# Minibinder mutants against a bacterial nitrate reductase chaperone

The target was a bacterial nitrate reductase molybdenum cofactor assembly chaperone.

Target sequence: MIGKGSRMKHLDHYWHLAELFAYPTADFGETVQQVQTLLDERYPRAGAELRPFTEFVATASLVTLEELYLRTFDVQAVTTLDIGYVLFGDDYKRGKLLVHLNREHQEAGNDCGNELADHLPNVLRLLAKMGKADLRQELVEKIVAPALGKIIGEFDPHKLQQKNQVYQKHHKTLLEQPTGYGVIYRHPLLAVYRTLQEDFRIKEPPEVAPTTADFRQTVGSEMKLEADEP

Starting binder sequence: RAEELMEKILEQLKRAREIKAEIKELLEKRHEAREKGEDDEGDDEFKEKLNELLKAKREIYELSIEMAKEIDEEEEEE

Co-folded model of the target and the binder:
């Protein structure tokens, strides 16, 4: 139990969880399998959530994986991985979140690469390296878990069917997508949520995220903590 | 001045979303061409739009760093 008993929290696994949401490359299957193994050993509920994704990735071509990623998160969005946008849109609150997250990334030595500071892989990497345990807890409770709940909710079958109908009207090729493609990224999102529940004691089920009104109050508290950094 | 920087950040967020909408259309054209077995027309335009998106994201990063310095300076005056 030494890894779990450390007061440093041994949160390096969030660095590996971030890899689940990287743009796919030729070795993506090996990367996902490594995360599957880690979760099976340390977070068996999260490992069970991830397994259908791991199995899908093991047999899919790189072209298929790239298209699925883009259709899910980037340009034809089932949802987005920009968790500040999920919670706030392009509102002033998202701008303030980005400013504060960039400062935390700099202090942690993180490079956000080609994505914004509130992109989920970047935030998971931040959780792995943050030294401020109370700020990390509040970030998860007030930002990451609620945003993941909303993102996971976008894989509701009725919402996906409506989105496919819109694309069907504009692009014939959407009619030929296998139905499983629309939901496959739900599995790694749930796996991350289950891991967060265990590490940070998040009691709410993944699909019962706080409303926007509750979050306005939460964001105010989060911003005050970040502003007090001497 | 902090308000001016935030307005610039919000403008770049809006621009990034607009560029993403353009990229979405280009991806649909690439997908249709690939299904017909044709060459992927418009690769240069697609790459140009990706570069524009990266520039907008970099601008947001630079503006956010500048804004963080403004917040720190305002707190020191207290």
């Amino acid at each position: 139990m030494i890894g779990k008993g450390s007061r440093m929290k041994h949160l390096d696994h969030y660095w590996h969880l971030a890899e689940l949401f990287a743009y796919p490359t030729a070795d993506f299957g090996e990367t996902v399998q490594q995360v599957q193994t880690l979760l099976d050993e340390r977070y068996p509920r999260a490992g069970a959530e991830l397994r259908p994704f791991t199995e899908f990735v093991a047999t899919a071509s790189l072209v298929t994986l790239e298209e699925l990623y883009l259709r899910t998160f980037d340009v034809q969005a089932v949802t987005t991985l920009d968790i500040g946008y999920v919670l706030f849109g392009d509102d002033y609150k998202r701008g303030k979140l980005l400013v504060h997250l960039n400062r935390e990334h700099q202090e942690a030595g993180n490079d956000c690469g080609n994505e914004l500071a509130d992109h989920l892989p970047n935030v998971l990497r931040l959780l792995a390296k943050m030294g401020k345990a109370d700020l990390r807890q509040e970030l998860v409770e007030k930002i990451v878990a609620p945003a993941l709940g909303k993102i996971i909710g976008e894989f509701d079958p009725h919402k996906l069917q409506q989105k496919n109908q819109v694309y069907q009207k504009h692009h014939k090729t959407l009619l030929e997508q296998p139905t499983g493609y629309g939901v496959i990224y739900r599995h790694p999102l749930l796996a991350v949520y289950r891991t967060l529940q265990e590490d940070f004691r998040i009691k709410e089920p993944p699909e019962v995220a706080p409303t926007t009104a509750d979050f306005r109050q939460t964001v105010g508290s989060e911003m005050k903590l970040e502003a007090d950094e001497p | 001045r902090a308000e001016e920087l935030m307005e610039k950040i919000l403008e770049q967020l809006k621009r990034a979303r607009e560029i993403k909408a353009e990229i979405k259309e280009l991806l649909e054209k690439r997908h249709e061409a690939r299904e017909k077995g044709e060459d992927d027309e418009g690769d240069d335009e697609f790459k140009e739009k990706l570069n524009e998106l990266l520039k907008a994201k970099r601008e947001i990063y630079e503006l956010s760093i500048e804004m963080a310095k403004e917040i720190d300076e305002e707190e020191e005056e207290e």

All structures and binding effects here were model predictions, and experiments might show something different.

## Glu35→Ile/Ile60→Lys

With Glu35→Ile/Ile60→Lys applied, predicted binding was greatly reduced, and the starting design was kept. On binder helix 1, Glu35 had rested against target Thr173, whereas isoleucine found no steady partner. On helix 2, Lys60 still met target Leu116, but put a charge where two hydrophobic side chains had touched, a plausible cost. The pose shifted, and binder Met6, Leu10 and Leu13 lost contact with target Lys96, Tyr92 and Leu98, respectively.

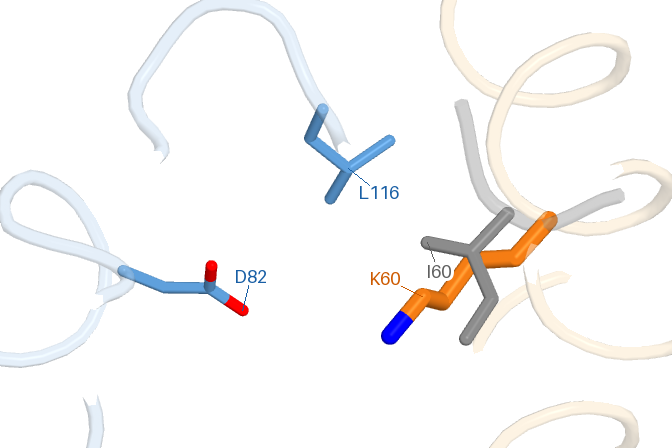
Ile60→Lys near target Asp82 and Leu116, with the old binder laid onto the new pose, the old side chain gray, the new one orange and target residues blue. Each close-up shows one of several predicted models, with close polar atoms joined by dashes; only those that persist from model to model count as bonds in the text.

## Tyr61→Asn

With Tyr61→Asn, the predicted affinity rose, and this mutant became the best design so far. The helix 2 tyrosine had leaned on target Asn102. Asparagine instead hydrogen-bonded to the backbone of target Glu115 and touched Leu116. A short amide probably suited this loop because it could pair with an exposed backbone group while taking up little room.

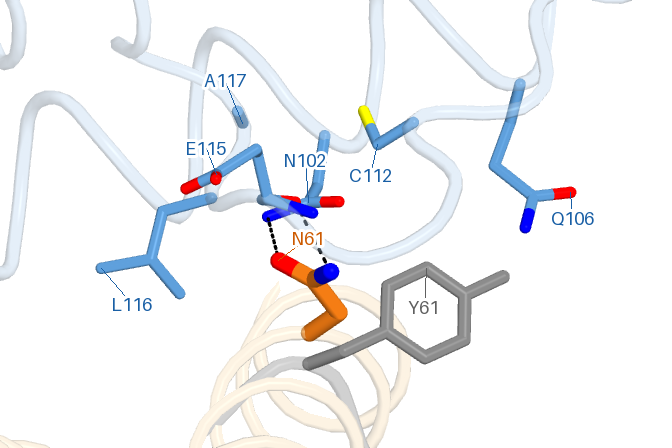
Tyr61→Asn with target Asn102, Gln106, Cys112, Glu115, Leu116 and Ala117.

## Ile9→Ser/Lys20→Arg

The Ile9→Ser/Lys20→Arg mutant was predicted to bind worse than the best design so far and was dropped. On helix 1, Ile9 had grazed target Gly95 and Val99, and serine made no lasting contact. Lys20, only loosely near target Phe73, Asp74 and Thr80 in the parent, became an arginine that formed a salt bridge with Asp82. Losing a hydrophobic, helix-friendly residue at position 9 may have outweighed that bridge, though the mutations were not tested separately.

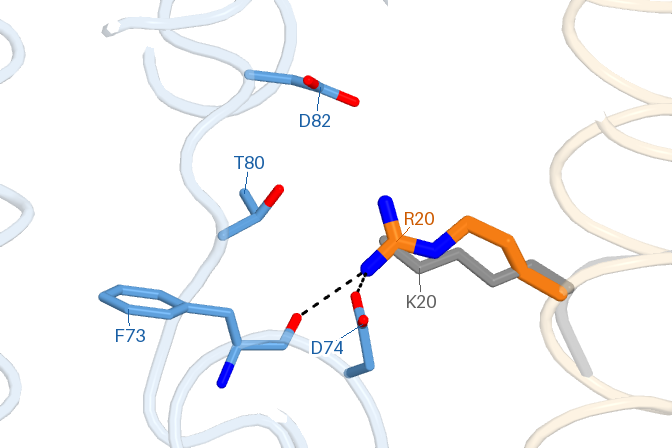
Lys20→Arg with target Phe73, Asp74, Thr80 and Asp82.

## Ile9→Trp

With Ile9→Trp applied, modelled binding was much weaker, so the mutation was discarded. Tryptophan lay against target Arg94, Gly95 and Leu98, a fuller contact than isoleucine had made. However, binder Met6, Leu10 and Leu13 came away from target Lys96, Tyr92 and Leu98, despite new contacts farther along helix 1 at Lys20 and Leu27. The bulky ring probably wedged the start of the helix away from the target.

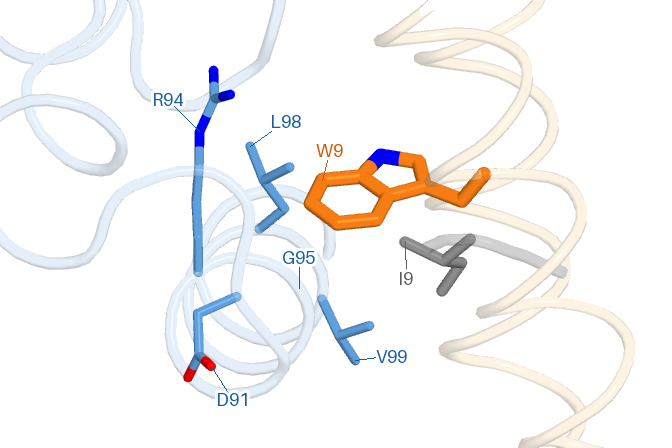
Ile9→Trp with target Asp91, Arg94, Gly95, Leu98 and Val99.

## Arg17→Ile

With Arg17→Ile, the computed affinity fell, and arginine was retained. On helix 1, Arg17 had lain against target Tyr85 and formed a salt bridge with Asp90, although it also sat near the like charge of Arg94. Isoleucine merely touched Asp90. The ion pair and tyrosine contact seemed to be worth more than relief from that repulsion, even with a bridge gained between binder Arg34 and target Glu67.

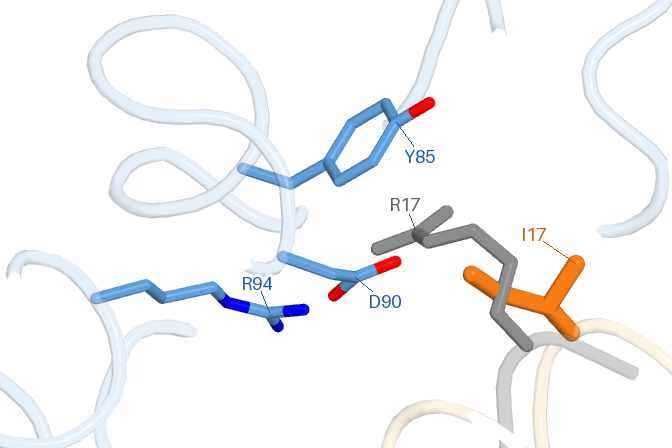
Arg17→Ile with target Tyr85, Asp90 and Arg94.

## Lys20→Glu/Glu32→Asp

The Lys20→Glu/Glu32→Asp mutant was expected to bind about as well as the best design so far and did not replace it. Glu20 brought a negative charge near target Asp82, where lysine had made only glancing contacts. Farther along helix 1, Glu32 had skimmed target Thr173, while Asp32 hydrogen-bonded to His171 and binder Glu28 lost its own bond to that histidine. Swapping one bond for another may have changed little, and the charge clash carried no evident net cost.

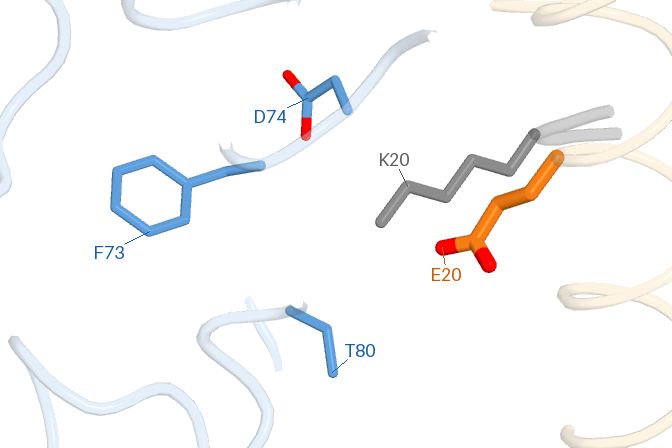
Lys20→Glu with target Phe73, Asp74 and Thr80.

## Arg17→Leu/Met67→Trp

With Arg17→Leu/Met67→Trp applied, predicted binding dropped sharply, and neither mutation was kept. The binder could not be placed reliably, so the new contacts were unknown. Leucine could not have supplied Arg17's salt bridge to target Asp90, and tryptophan may have been too large for the helix 2 spot where Met67 had met target Val99.

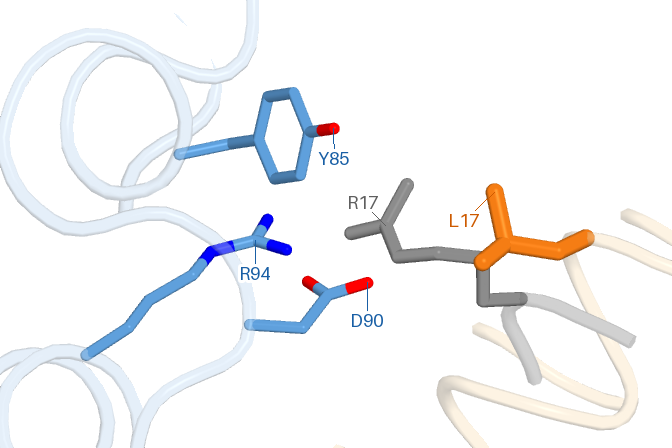
Arg17→Leu with target Tyr85, Asp90 and Arg94.

## Lys57→Asn

With Lys57→Asn, the modelled affinity stayed about where it was, and lysine was retained. This helix 2 residue had formed a salt bridge with target Glu115 and touched Leu116. Asparagine stayed against both and hydrogen-bonded to the backbone of Asn114. The bridge appeared dispensable, perhaps because water weakens ion pairs at a protein surface.

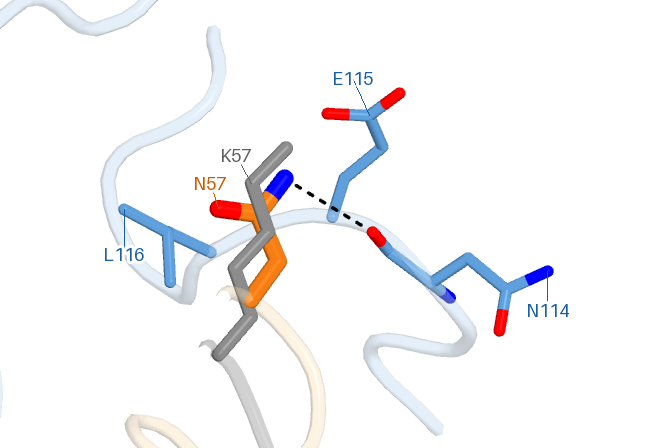
Lys57→Asn with target Asn114, Glu115 and Leu116.

## Asn61→Trp/Ala68→Tyr

The Asn61→Trp/Ala68→Tyr mutant was predicted to bind far worse and was set aside. Trp61 gave up the backbone hydrogen bond to target Glu115 and the Leu116 contact, lying against Asn102 and Gln106 instead. Tyr68 kept alanine's contact with target Arg103 and also reached Val99. The pose moved, and binder Ile65 lost target Gln106. Together, the rings may have crowded helix 2, in keeping with asparagine's earlier advantage over tyrosine at position 61.

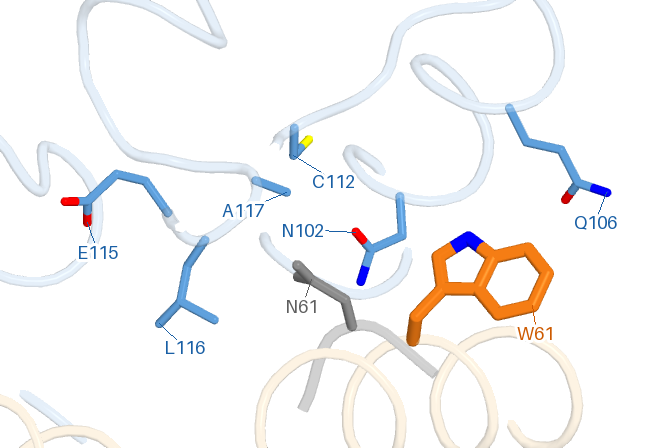
Asn61→Trp with target Asn102, Gln106, Cys112, Glu115, Leu116 and Ala117.

## His31→Phe/Leu54→Ile

With His31→Phe/Leu54→Ile applied, predicted binding was enhanced, and this mutant became the best design so far, carrying Asn61 with it. On helix 1, His31 had only brushed target Glu67, whereas phenylalanine settled against Glu67, Leu70 and Arg71. A nonpolar ring could plausibly cover the leucine and the aliphatic stems of its charged neighbors. On helix 2, Ile54 touched target Asn114 as leucine had, while binder Glu28 lost contact with target His171. The contacts pointed to Phe31, but neither mutation was tested alone.

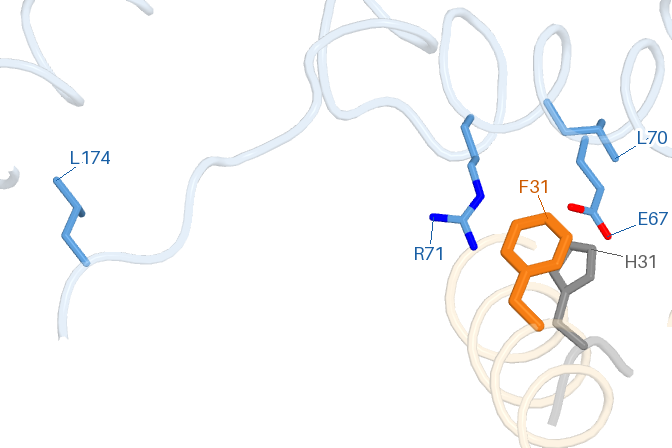
His31→Phe with target Glu67, Leu70, Arg71 and Leu174.

## Ile65→Leu

With Ile65→Leu, the computed affinity was essentially unchanged, and isoleucine stayed. Both side chains reached from helix 2 to target Asn102 and Gln106, suggesting that this polar surface was indifferent to where the side chain branched.

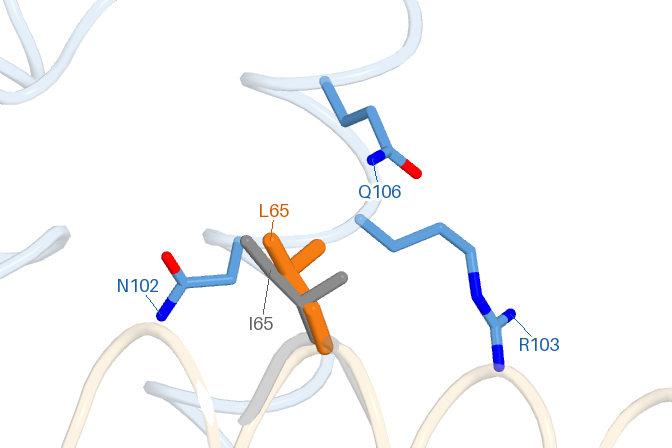
Ile65→Leu with target Asn102, Arg103 and Gln106.

## Lys24→Ala/Ala68→Val

The Lys24→Ala/Ala68→Val mutant was predicted to bind about equally well and was not adopted. On helix 1, Lys24 had rested on target Val75, while alanine only just reached Asp74 and Val75. On helix 2, valine kept Ala68's contact with target Arg103. Either both changes mattered little or their effects cancelled.

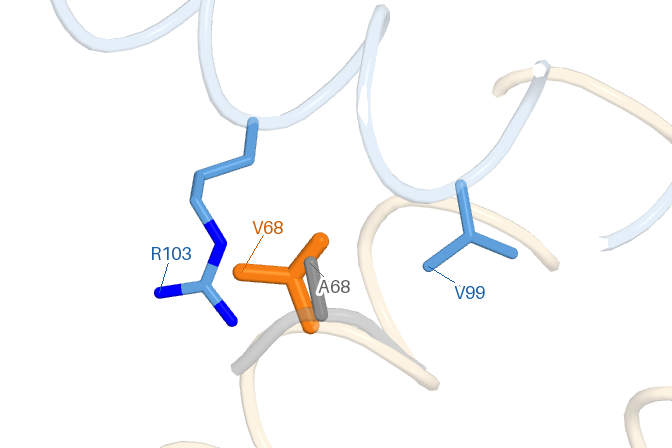
Ala68→Val with target Val99 and Arg103.

## Ser64→Ile

With Ser64→Ile applied, modelled binding was reduced, so serine was kept. It had sat on helix 2 against target Val99 and Asn102. Isoleucine held those contacts and added Leu98, but neighboring binder Ile65 lost target Asn102 and Gln106. The larger, branched side chain probably held the two helices apart at a point of close approach.

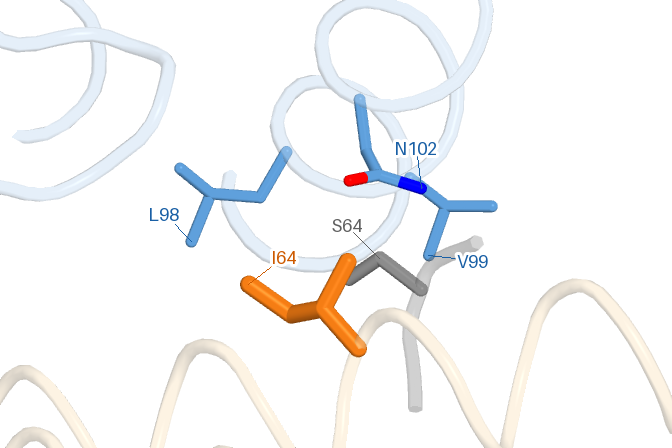
Ser64→Ile with target Leu98, Val99 and Asn102.

## Glu32→Asn/Ala33→Ser

With Glu32→Asn/Ala33→Ser, the expected affinity held roughly level, and neither mutation was carried forward. These helix 1 positions had no steady target partner in the best design so far. Asn32 came just within reach of target Thr173 and Leu175, and Ser33 stayed clear, so both seemed peripheral. Binder Asn61 gained a hydrogen bond to the backbone of target Ala117, without evident benefit.

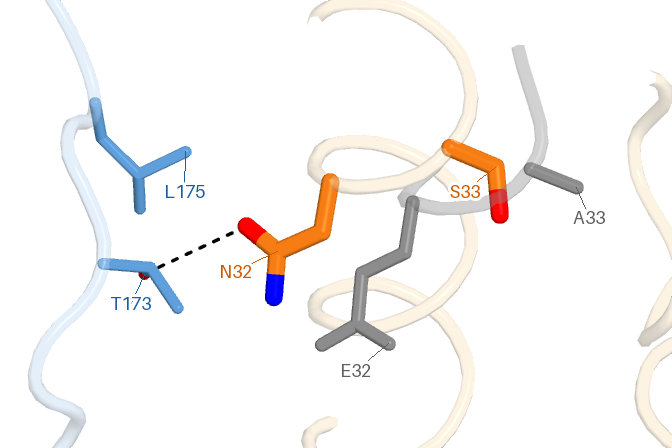
Glu32→Asn/Ala33→Ser with target Thr173 and Leu175.

## Lys57→Ser/Met67→Leu

The Lys57→Ser/Met67→Leu mutant was predicted to bind about the same and was not taken up. On helix 2, serine lost the salt bridge to target Glu115 but still touched Leu116, again suggesting that the charge was optional. Leucine took over methionine's contact with target Val99, as might be expected from a hydrophobic residue of similar size.

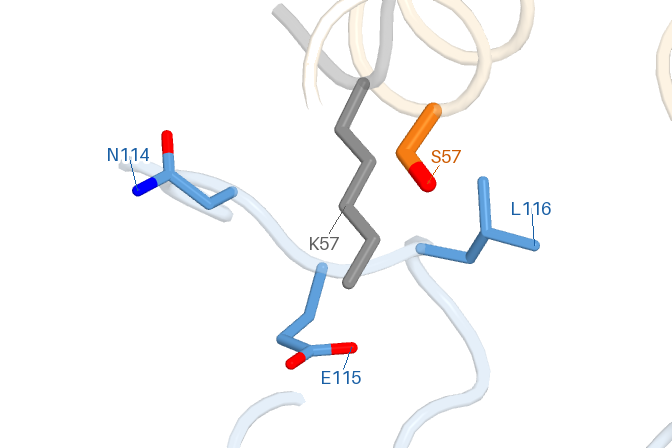
Lys57→Ser with target Asn114, Glu115 and Leu116.

## Final design

The best design overall carried His31→Phe/Leu54→Ile/Tyr61→Asn. It was predicted to bind far better than the starting design, with a confidently modelled interface.

Final binder sequence: RAEELMEKILEQLKRAREIKAEIKELLEKRFEAREKGEDDEGDDEFKEKLNELIKAKREINELSIEMAKEIDEEEEEE

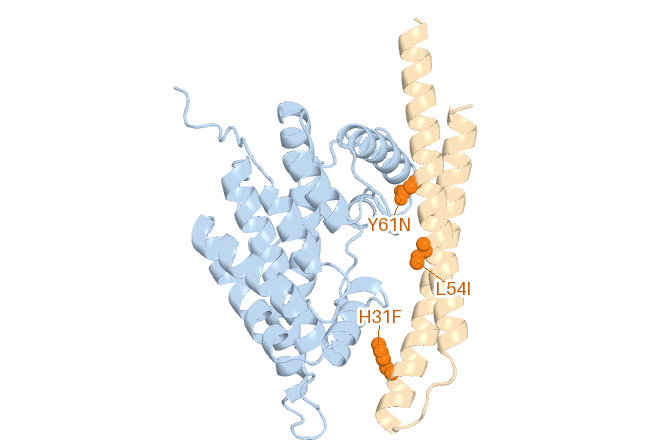
The final complex, with the target pale blue, the binder pale orange and side chains that differ from the start as orange spheres.

## What the predictions favored

On binder helix 1, the predictions favored keeping hydrophobic Met6, Leu10 and Leu13 seated on the target surface around Tyr92, Gly95, Lys96 and Leu98, with a medium-sized isoleucine at position 9. They preferred arginine at 17, paired with target Asp90. Farther along, Leu27 and Phe31 (introduced together with Ile54) covered the patch around target Leu70, flanked by salt bridges from binder Lys20 to target Asp82 and binder Arg34 to target Glu67.

On helix 2, they favored a short, polar asparagine at 61 for the backbone of target Glu115, hydrophobic Ile60 beside target Leu116, and a small serine at 64. Methionine or leucine at 67 suited target Val99, and isoleucine or leucine at 65 suited target Asn102 and Gln106. Positions 20, 24, 32, 33 and 57 appeared more forgiving, although most were changed only in pairs.

The predictions argued against extra bulk at 9, 61 and 64, where new contacts came with the loss of others, and against a hydrophobic replacement for Arg17. Lysine at 60 and large rings at 67 or 68 were also suspect, on evidence from double mutants alone.